# Reading a Binding Site on SecB, One Substitution at a Time

The target is SecB, a chaperone that helps bacteria export proteins. The sequence shown may be one domain of it.

Target sequence: MKRSPLQLENYFITALNVTANRDYNPQQGGELKDEGLEIEPYFTPKADSPRSWQVILHIQLQSASGRNVPYYFMVEIVGFFTVSESYPDDKIEWLVRTNATSVLYSTAREILRNTMAQGPFSPLLLPTASFYLPETFKMLEKNEEKG

The site lies mainly on β-strands. It offers greasy and aromatic side chains (Phe12, Phe43, Trp53, Val78, Phe80), acidic ones (Glu38, Glu40, Glu76) and, on a nearby helix, Glu93 and Arg97.

The binder is an antibody Fv, with residues numbered sequentially along each chain.

Starting binder: VH: QVQLQESGPGLVKPSETLSLTCTVSGGFTSTLLKISGWIRQPPGKGLEWIGSIDDSGSTYYNPSLKSRVTISVDTSKNQFSLKMNSMTAADTAVYYCARDRGRWLWPDDDHKDYYFHYWGQGTLVTVSS VL: QSALTQPPSVSGAPGQRVAISCTGSSANIGAGHFVHWYQQLPRTAPKLLIYGNSYRPSGVPDRFSGSQSGTSASLVITGLQPEDEADYFCQSWDNDDDAVVFGTGTKVTVL

Predicted complex (target, then binder):
Amino acid sequence: MKRSPLQLENYFITALNVTANRDYNPQQGGELKDEGLEIEPYFTPKADSPRSWQVILHIQLQSASGRNVPYYFMVEIVGFFTVSESYPDDKIEWLVRTNATSVLYSTAREILRNTMAQGPFSPLLLPTASFYLPETFKMLEKNEEKG
Amino acid sequence: QVQLQESGPGLVKPSETLSLTCTVSGGFTSTLLKISGWIRQPPGKGLEWIGSIDDSGSTYYNPSLKSRVTISVDTSKNQFSLKMNSMTAADTAVYYCARDRGRWLWPDDDHKDYYFHYWGQGTLVTVSS
Amino acid sequence: QSALTQPPSVSGAPGQRVAISCTGSSANIGAGHFVHWYQQLPRTAPKLLIYGNSYRPSGVPDRFSGSQSGTSASLVITGLQPEDEADYFCQSWDNDDDAVVFGTGTKVTVL
């Protein structure tokens, strides 16, 4: 195992809501699809320590969507990350936007699943998501000497 | 997507008070601290920051305008407002509302390095008799 | 109120490189405050181009880059394109005024 140049120093949940859908009809499906699921990441570098980053991820499936799912939910998760001093300055943003988001998404998925497990219906599982950026592919082609 | 829209009069008489409102729509509901601001641009000139307000009601004003400017926020309507007293011809400009994306403050951060990610389309205010 | 100093104009041919300086003081950029950059196309609202000295929001091409050193910052446009013809403004925080400060603005002309 090799340590990542991006390290999660701390995280916490600032908001969590899970509401069972009283009108849920299990016979008409209820499979979670991409449509209706809202995912919004925010990325903020620290002014006096530019290798320190705050990443916030907001994930929501609103009741107003009218979808036949067992739960509506919202989670807001804040993560604090540091980038290794040896990591190239021009690649920091790409690393944070792709990797930090994935870390927080996976964490939020399990928090939501565990919360839903306490409810009256089977939990929804958030889909596996890619936070790929075009620069990831271009950087790999450009930096093949690294690996 | 987050959208900002200025509303208010396009013509103001000298010595009267300008009142503008910015309505924010779209985006996610969030508990993050957000900074909302007013920026103006006289025709053919640069950007001048008027002031900012956060969701807690704390205000920051351009020192040269502070004596005649009041900014307020109404979080229940997702709106924030500008009042500027004693308008003169020199105040003729396009007025923009703008907002950052929001953040959670570090314990040791004083939140002074914000930037304006979302902008309204601007509204021209002419001061003329 | 103080302002960050920018050249009034710069120009370049398509495909060329242009650089825009943003000169501040020990009270703003020199105090370690971030520099942000905005692009303003004719008759439109400003658009965030660079934040935190060098970071691009989603949708901004990688031919735009920012840097900061000492009391100054720089915006560089490589591979200049006709749609880059616009006004560009830098922004920071000033400790003496306890206020946001904008740059004087730079018009980029594509020849």

Both the structures and the binding outcomes here come from computation, not from experiment, so every effect is a prediction. Each mutant is compared with the parent, the best design so far.

## Heavy-chain Ser30Gln

In the parent, heavy-chain Ser30, in CDR-H1, hydrogen-bonds to target Glu76. What happens when a longer polar side chain takes its place?

Prediction: the substitution is expected to reduce affinity, so the parent stays. Gln30 has no reliably modelled position, so its contacts can't be read. Perhaps the extra length suits this spot poorly, though both side chains are polar.

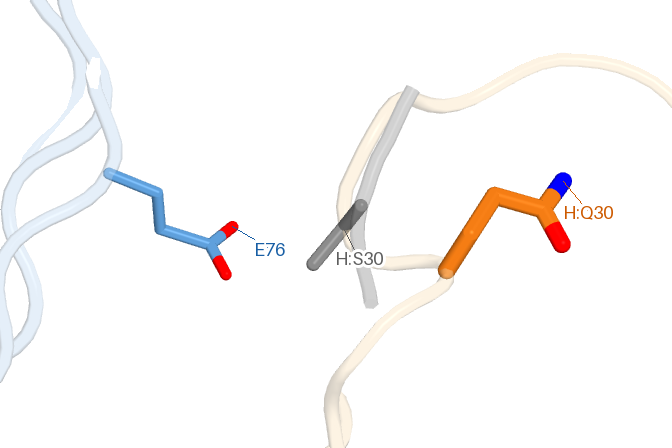
Heavy-chain Ser30Gln near target Glu76, with the old side chain gray, the new one orange and the target blue. These views use one predicted model apiece and draw its polar contacts as dashes; a bond that most other predictions lack is treated as absent in the text.

## Heavy-chain Trp104Leu

Heavy-chain Trp104, in CDR-H3, lies against target Phe12, Thr14 and Val78, while its backbone hydrogen-bonds to Gln54. Does this greasy patch favor a large aromatic ring or a smaller aliphatic side chain?

Prediction: the mutant is expected to enhance affinity and becomes the parent. Leu104 keeps all those contacts, including the backbone bond, and adds Phe80. The pose shifts, and light-chain Tyr51 loses a hydrogen bond to Arg97. A compact hydrophobic side chain probably fits this patch better.

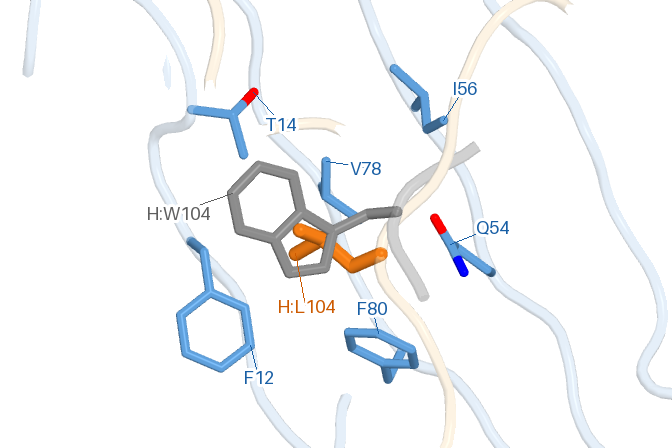
Heavy-chain Trp104Leu near target Phe12, Thr14, Gln54, Ile56, Val78 and Phe80.

## Light-chain Gly32Asn

Light-chain Gly32, in CDR-L1, only brushes target Asp48. Can a polar side chain make more of this edge?

Prediction: affinity is expected to stay about the same, and the parent is kept. Asn32 makes the same marginal contact with Asp48. Light-chain Tyr51 regains its bond to Arg97, without visible benefit overall. The position is probably too peripheral to matter much.

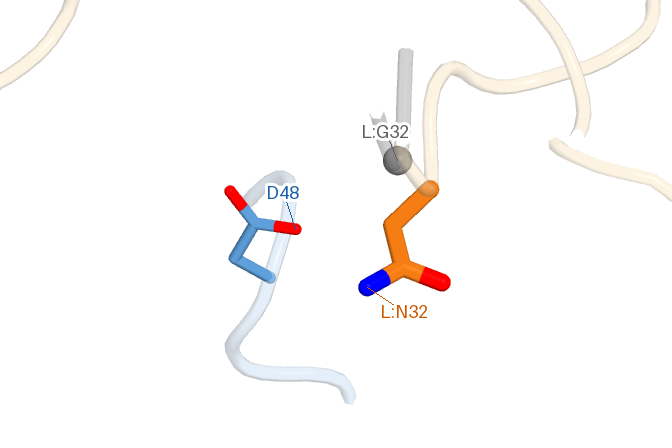
Light-chain Gly32Asn near target Asp48.

## Light-chain Tyr51Ile

Light-chain Tyr51, a framework residue, rests against target Phe43, and its side chain hydrogen-bonds to that residue's backbone. Can a purely aliphatic side chain stand in?

Prediction: the substitution is expected to reduce affinity greatly, and the parent stays. Ile51 is not placed with confidence. Isoleucine's side chain cannot hydrogen-bond, so losing that link to Phe43 is a likely cause.

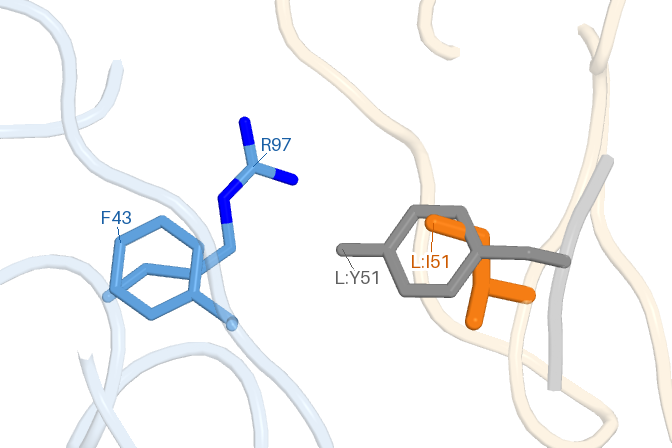
Light-chain Tyr51Ile near target Phe43 and Arg97.

## Heavy-chain Leu32Ala

Heavy-chain Leu32, in CDR-H1, nestles against target Thr14 and Glu76. How much of its bulk is needed?

Prediction: affinity is expected to fall sharply, so Leu32 remains in the parent. The model gives no dependable placement for Ala32. The smaller side chain probably leaves part of the contact surface unfilled.

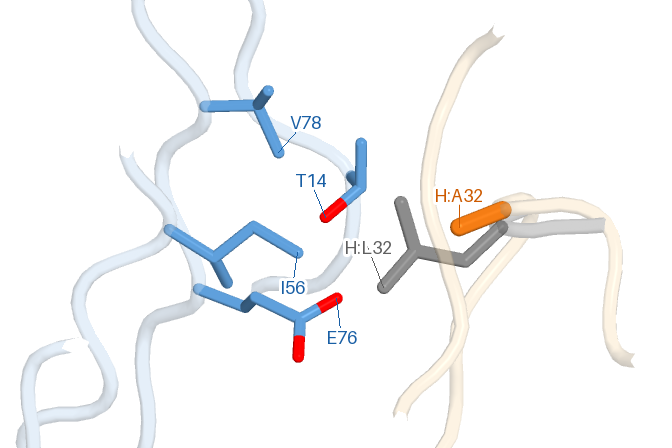
Heavy-chain Leu32Ala near target Thr14, Ile56, Glu76 and Val78.

## Heavy-chain Leu32Phe

The same leucine, with the same contacts to target Thr14 and Glu76, is now exchanged for something larger. Is there room for an aromatic ring?

Prediction: this mutant too is expected to reduce affinity by a large margin, and the parent is unchanged. Phe32 also lacks a trustworthy position. Taken with the alanine mutant, this suggests that the site is sensitive to size in both directions.

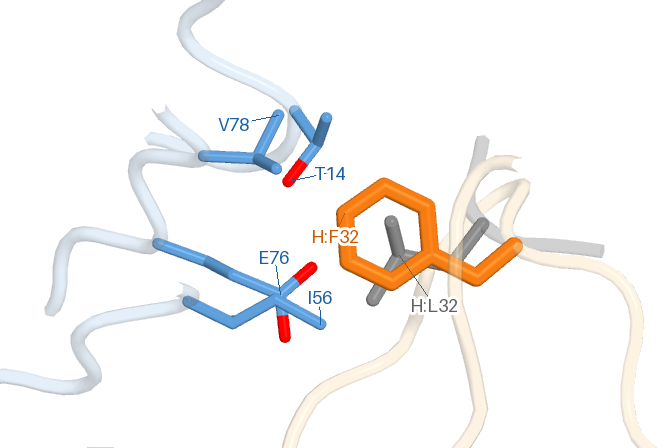
Heavy-chain Leu32Phe near target Thr14, Ile56, Glu76 and Val78.

## Light-chain Ser54Arg

Light-chain Ser54, in CDR-L2, sits against target Leu140. Does a long, positively charged side chain find a partner here?

Prediction: the substitution is expected to leave affinity nearly unchanged, and the parent stays. Arg54 grazes target Asp89 instead of touching Leu140. The pose shifts, and light-chain Tyr51 again bonds to Arg97. So slight a contact with Asp89 probably adds little, despite the opposite charges.

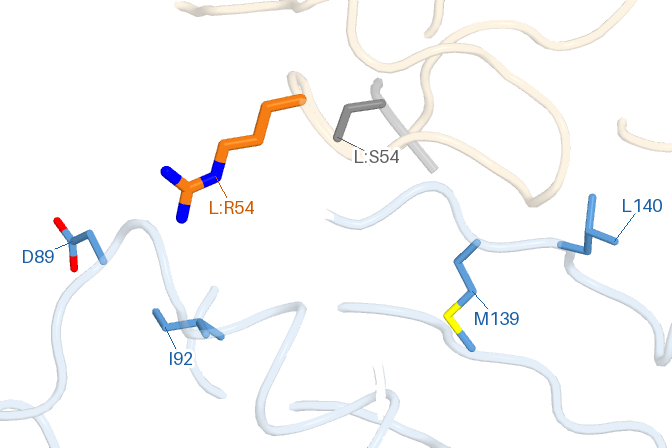
Light-chain Ser54Arg near target Asp89, Ile92, Met139 and Leu140.

## Light-chain Tyr55Phe

Light-chain Tyr55, in CDR-L2, lies against target Pro45, Trp53 and Glu93. What does removing only its hydroxyl group do?

Prediction: the mutant is expected to enhance affinity greatly, and it becomes the new parent, carrying Trp104Leu as well. Phe55 touches Phe43, Trp53, Glu93 and Arg97, giving up Pro45. As the pose shifts, heavy-chain Arg101 forms a salt bridge with Glu76, and light-chain Ser54 hydrogen-bonds to Glu93. Losing a polar group probably suits these aromatic neighbors, though the wider rearrangement may matter as much.

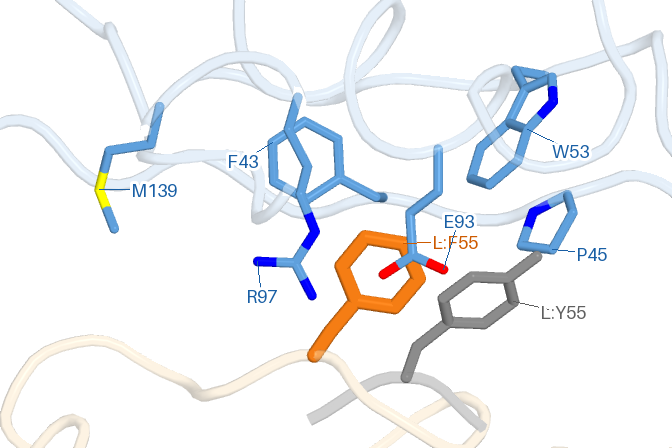
Light-chain Tyr55Phe near target Phe43, Pro45, Trp53, Glu93, Arg97 and Met139.

## Light-chain Gly32Ser

In the new parent, light-chain Gly32 has no steady contact with the target. Does a small hydroxyl side chain change anything?

Prediction: affinity is expected to hold steady, and the parent is retained. Ser32 makes only a glancing contact with target Asp48, while heavy-chain Arg101 loses a hydrogen bond to Tyr42. As with asparagine, the position seems too marginal to shift the outcome.

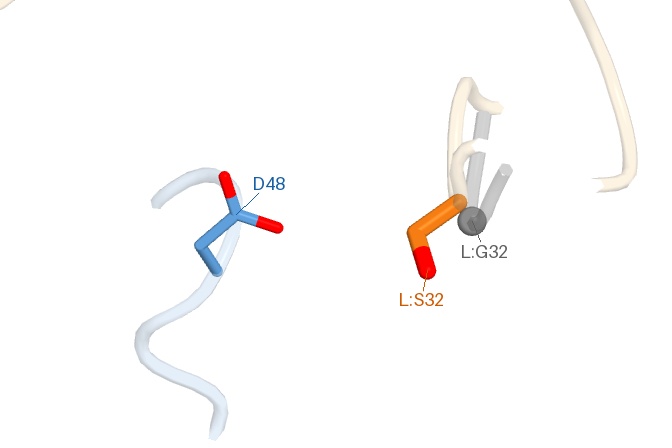
Light-chain Gly32Ser near target Asp48.

## Heavy-chain Arg101Ile

Heavy-chain Arg101, in CDR-H3, lies along target Tyr42, hydrogen-bonds to it and forms a salt bridge with Glu76. Can a greasy side chain hold this place?

Prediction: the substitution is expected to reduce affinity, so Arg101 stays. Ile101 still touches Tyr42, but the hydrogen bond and salt bridge are gone. Uncharged isoleucine cannot pair with Glu76, which probably accounts for much of the loss.

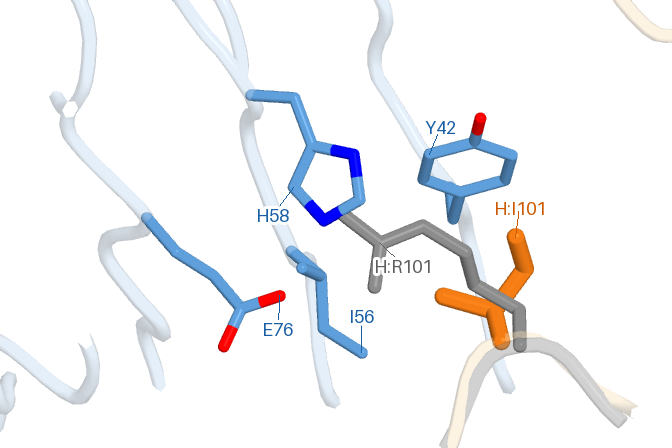
Heavy-chain Arg101Ile near target Tyr42, Ile56, His58 and Glu76.

## Heavy-chain Arg103Gly

Heavy-chain Arg103, in CDR-H3, makes only light contact with target Thr44, Gln54 and Ile56. Does so loosely engaged a side chain matter?

Prediction: the mutant is expected to reduce affinity greatly, and the parent stands. Gly103 keeps faint contact with Gln54 and Ile56. Elsewhere, heavy-chain Trp106 loses Thr44 and Pro45 but gains Ser52. The direct contacts don't explain so large a drop; glycine's added flexibility in the loop is one possibility.

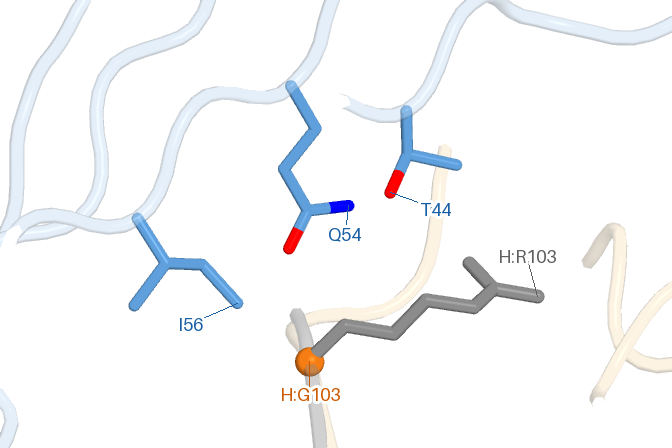
Heavy-chain Arg103Gly near target Thr44, Gln54 and Ile56.

## Heavy-chain Arg101Asn

Back at Arg101, with its contacts to target Tyr42 and salt bridge to Glu76, a shorter polar residue is tried. Is polarity without charge enough?

Prediction: affinity is expected to drop sharply, and the parent remains. Asn101 touches Tyr42 but makes neither polar link. The pose shifts, and heavy-chain Thr31 loses its backbone pairing with Thr14. Like isoleucine, asparagine has no positive charge to offer Glu76.

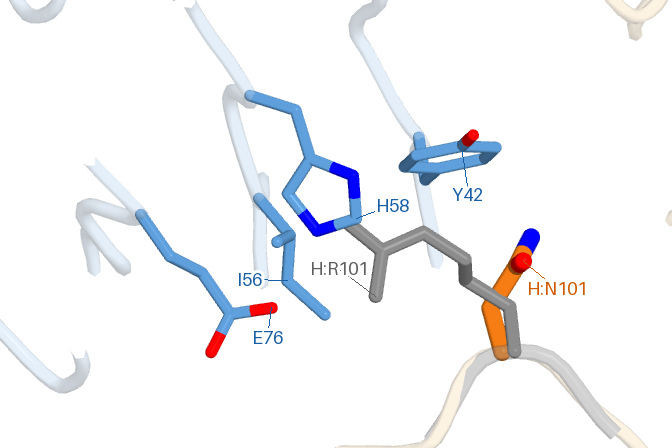
Heavy-chain Arg101Asn near target Tyr42, Ile56, His58 and Glu76.

## Heavy-chain Phe28Arg

Heavy-chain Phe28, in CDR-H1, rests on target Asn17 and Met74. With acidic residues nearby, what does a positive charge do here?

Prediction: the substitution is expected to reduce affinity greatly, so Phe28 is kept. Arg28 does form a salt bridge with Glu40 and a hydrogen bond to His58. Yet the pose shifts, and both the Thr31–Thr14 backbone pairing and the Arg101–Glu76 salt bridge disappear. The new charge pair probably doesn't repay those losses.

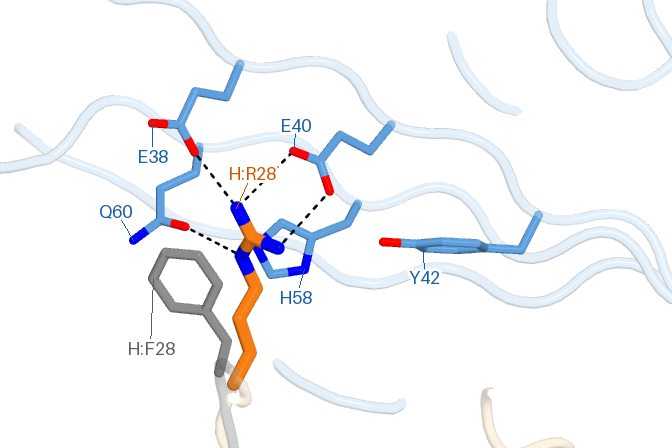
Heavy-chain Phe28Arg near target Glu38, Glu40, Tyr42, His58 and Gln60, with the old binder laid onto the new pose.

## Light-chain Tyr51Asn

Light-chain Tyr51 still hydrogen-bonds through its side chain to the backbone of target Phe43. Can a smaller polar side chain do that job?

Prediction: the mutant is expected to reduce affinity by a wide margin, leaving the parent in place. Asn51 hardly reaches Phe43 and makes no hydrogen bond to it. The pose shifts, and the Arg101–Glu76 salt bridge is lost. Asparagine is polar but probably too small to replace tyrosine.

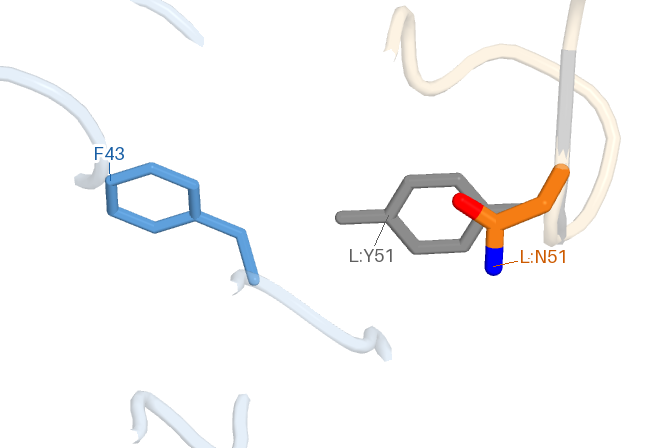
Light-chain Tyr51Asn near target Phe43, with the old binder laid onto the new pose.

## The final design

The best design carries heavy-chain Trp104Leu plus light-chain Tyr55Phe. It is expected to enhance affinity greatly over the starting binder, with moderate confidence in its modelled interface.

Final binder: VH: QVQLQESGPGLVKPSETLSLTCTVSGGFTSTLLKISGWIRQPPGKGLEWIGSIDDSGSTYYNPSLKSRVTISVDTSKNQFSLKMNSMTAADTAVYYCARDRGRLLWPDDDHKDYYFHYWGQGTLVTVSS VL: QSALTQPPSVSGAPGQRVAISCTGSSANIGAGHFVHWYQQLPRTAPKLLIYGNSFRPSGVPDRFSGSQSGTSASLVITGLQPEDEADYFCQSWDNDDDAVVFGTGTKVTVL

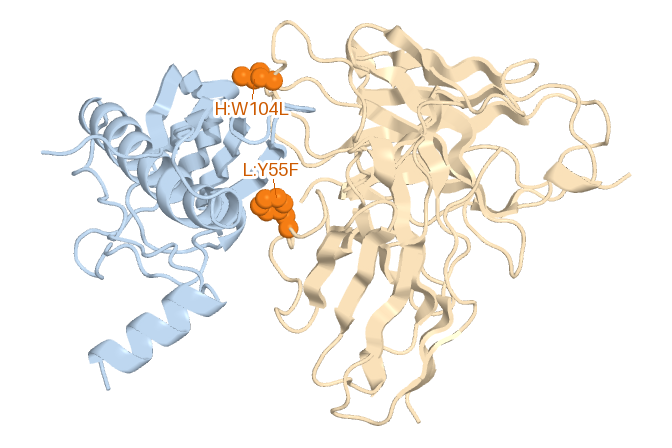
The whole final complex, with the target pale blue, the binder pale orange and the side chains that differ from the start as orange spheres.

## What this target wants from a binder

The predictions favor a snug, greasy core. Heavy-chain position 104 favors leucine over tryptophan against Phe12, Thr14, Val78 and Phe80, and heavy-chain position 32 favors leucine over both alanine and phenylalanine. Light-chain position 55 favors phenylalanine over tyrosine beside Phe43 and Trp53.

Around that core, specific polar links seem to count. Heavy-chain position 101 favors arginine, which can pair with Glu76; neither isoleucine nor asparagine can. Light-chain position 51 favors tyrosine, which combines size with a hydrogen bond to Phe43's backbone. Heavy-chain position 30 favors serine over glutamine near Glu76.

The predictions advise against adding charge merely because an acidic residue is close: at heavy-chain position 28, phenylalanine is favored over arginine despite the new salt bridge. They also favor keeping heavy-chain Arg103 over glycine, for reasons the contacts leave unclear.

Light-chain position 32 appears tolerant. Position 54 does too, but arginine was tried there only before Phe55 arrived and Ser54 gained its bond to Glu93, so that tolerance may not carry over.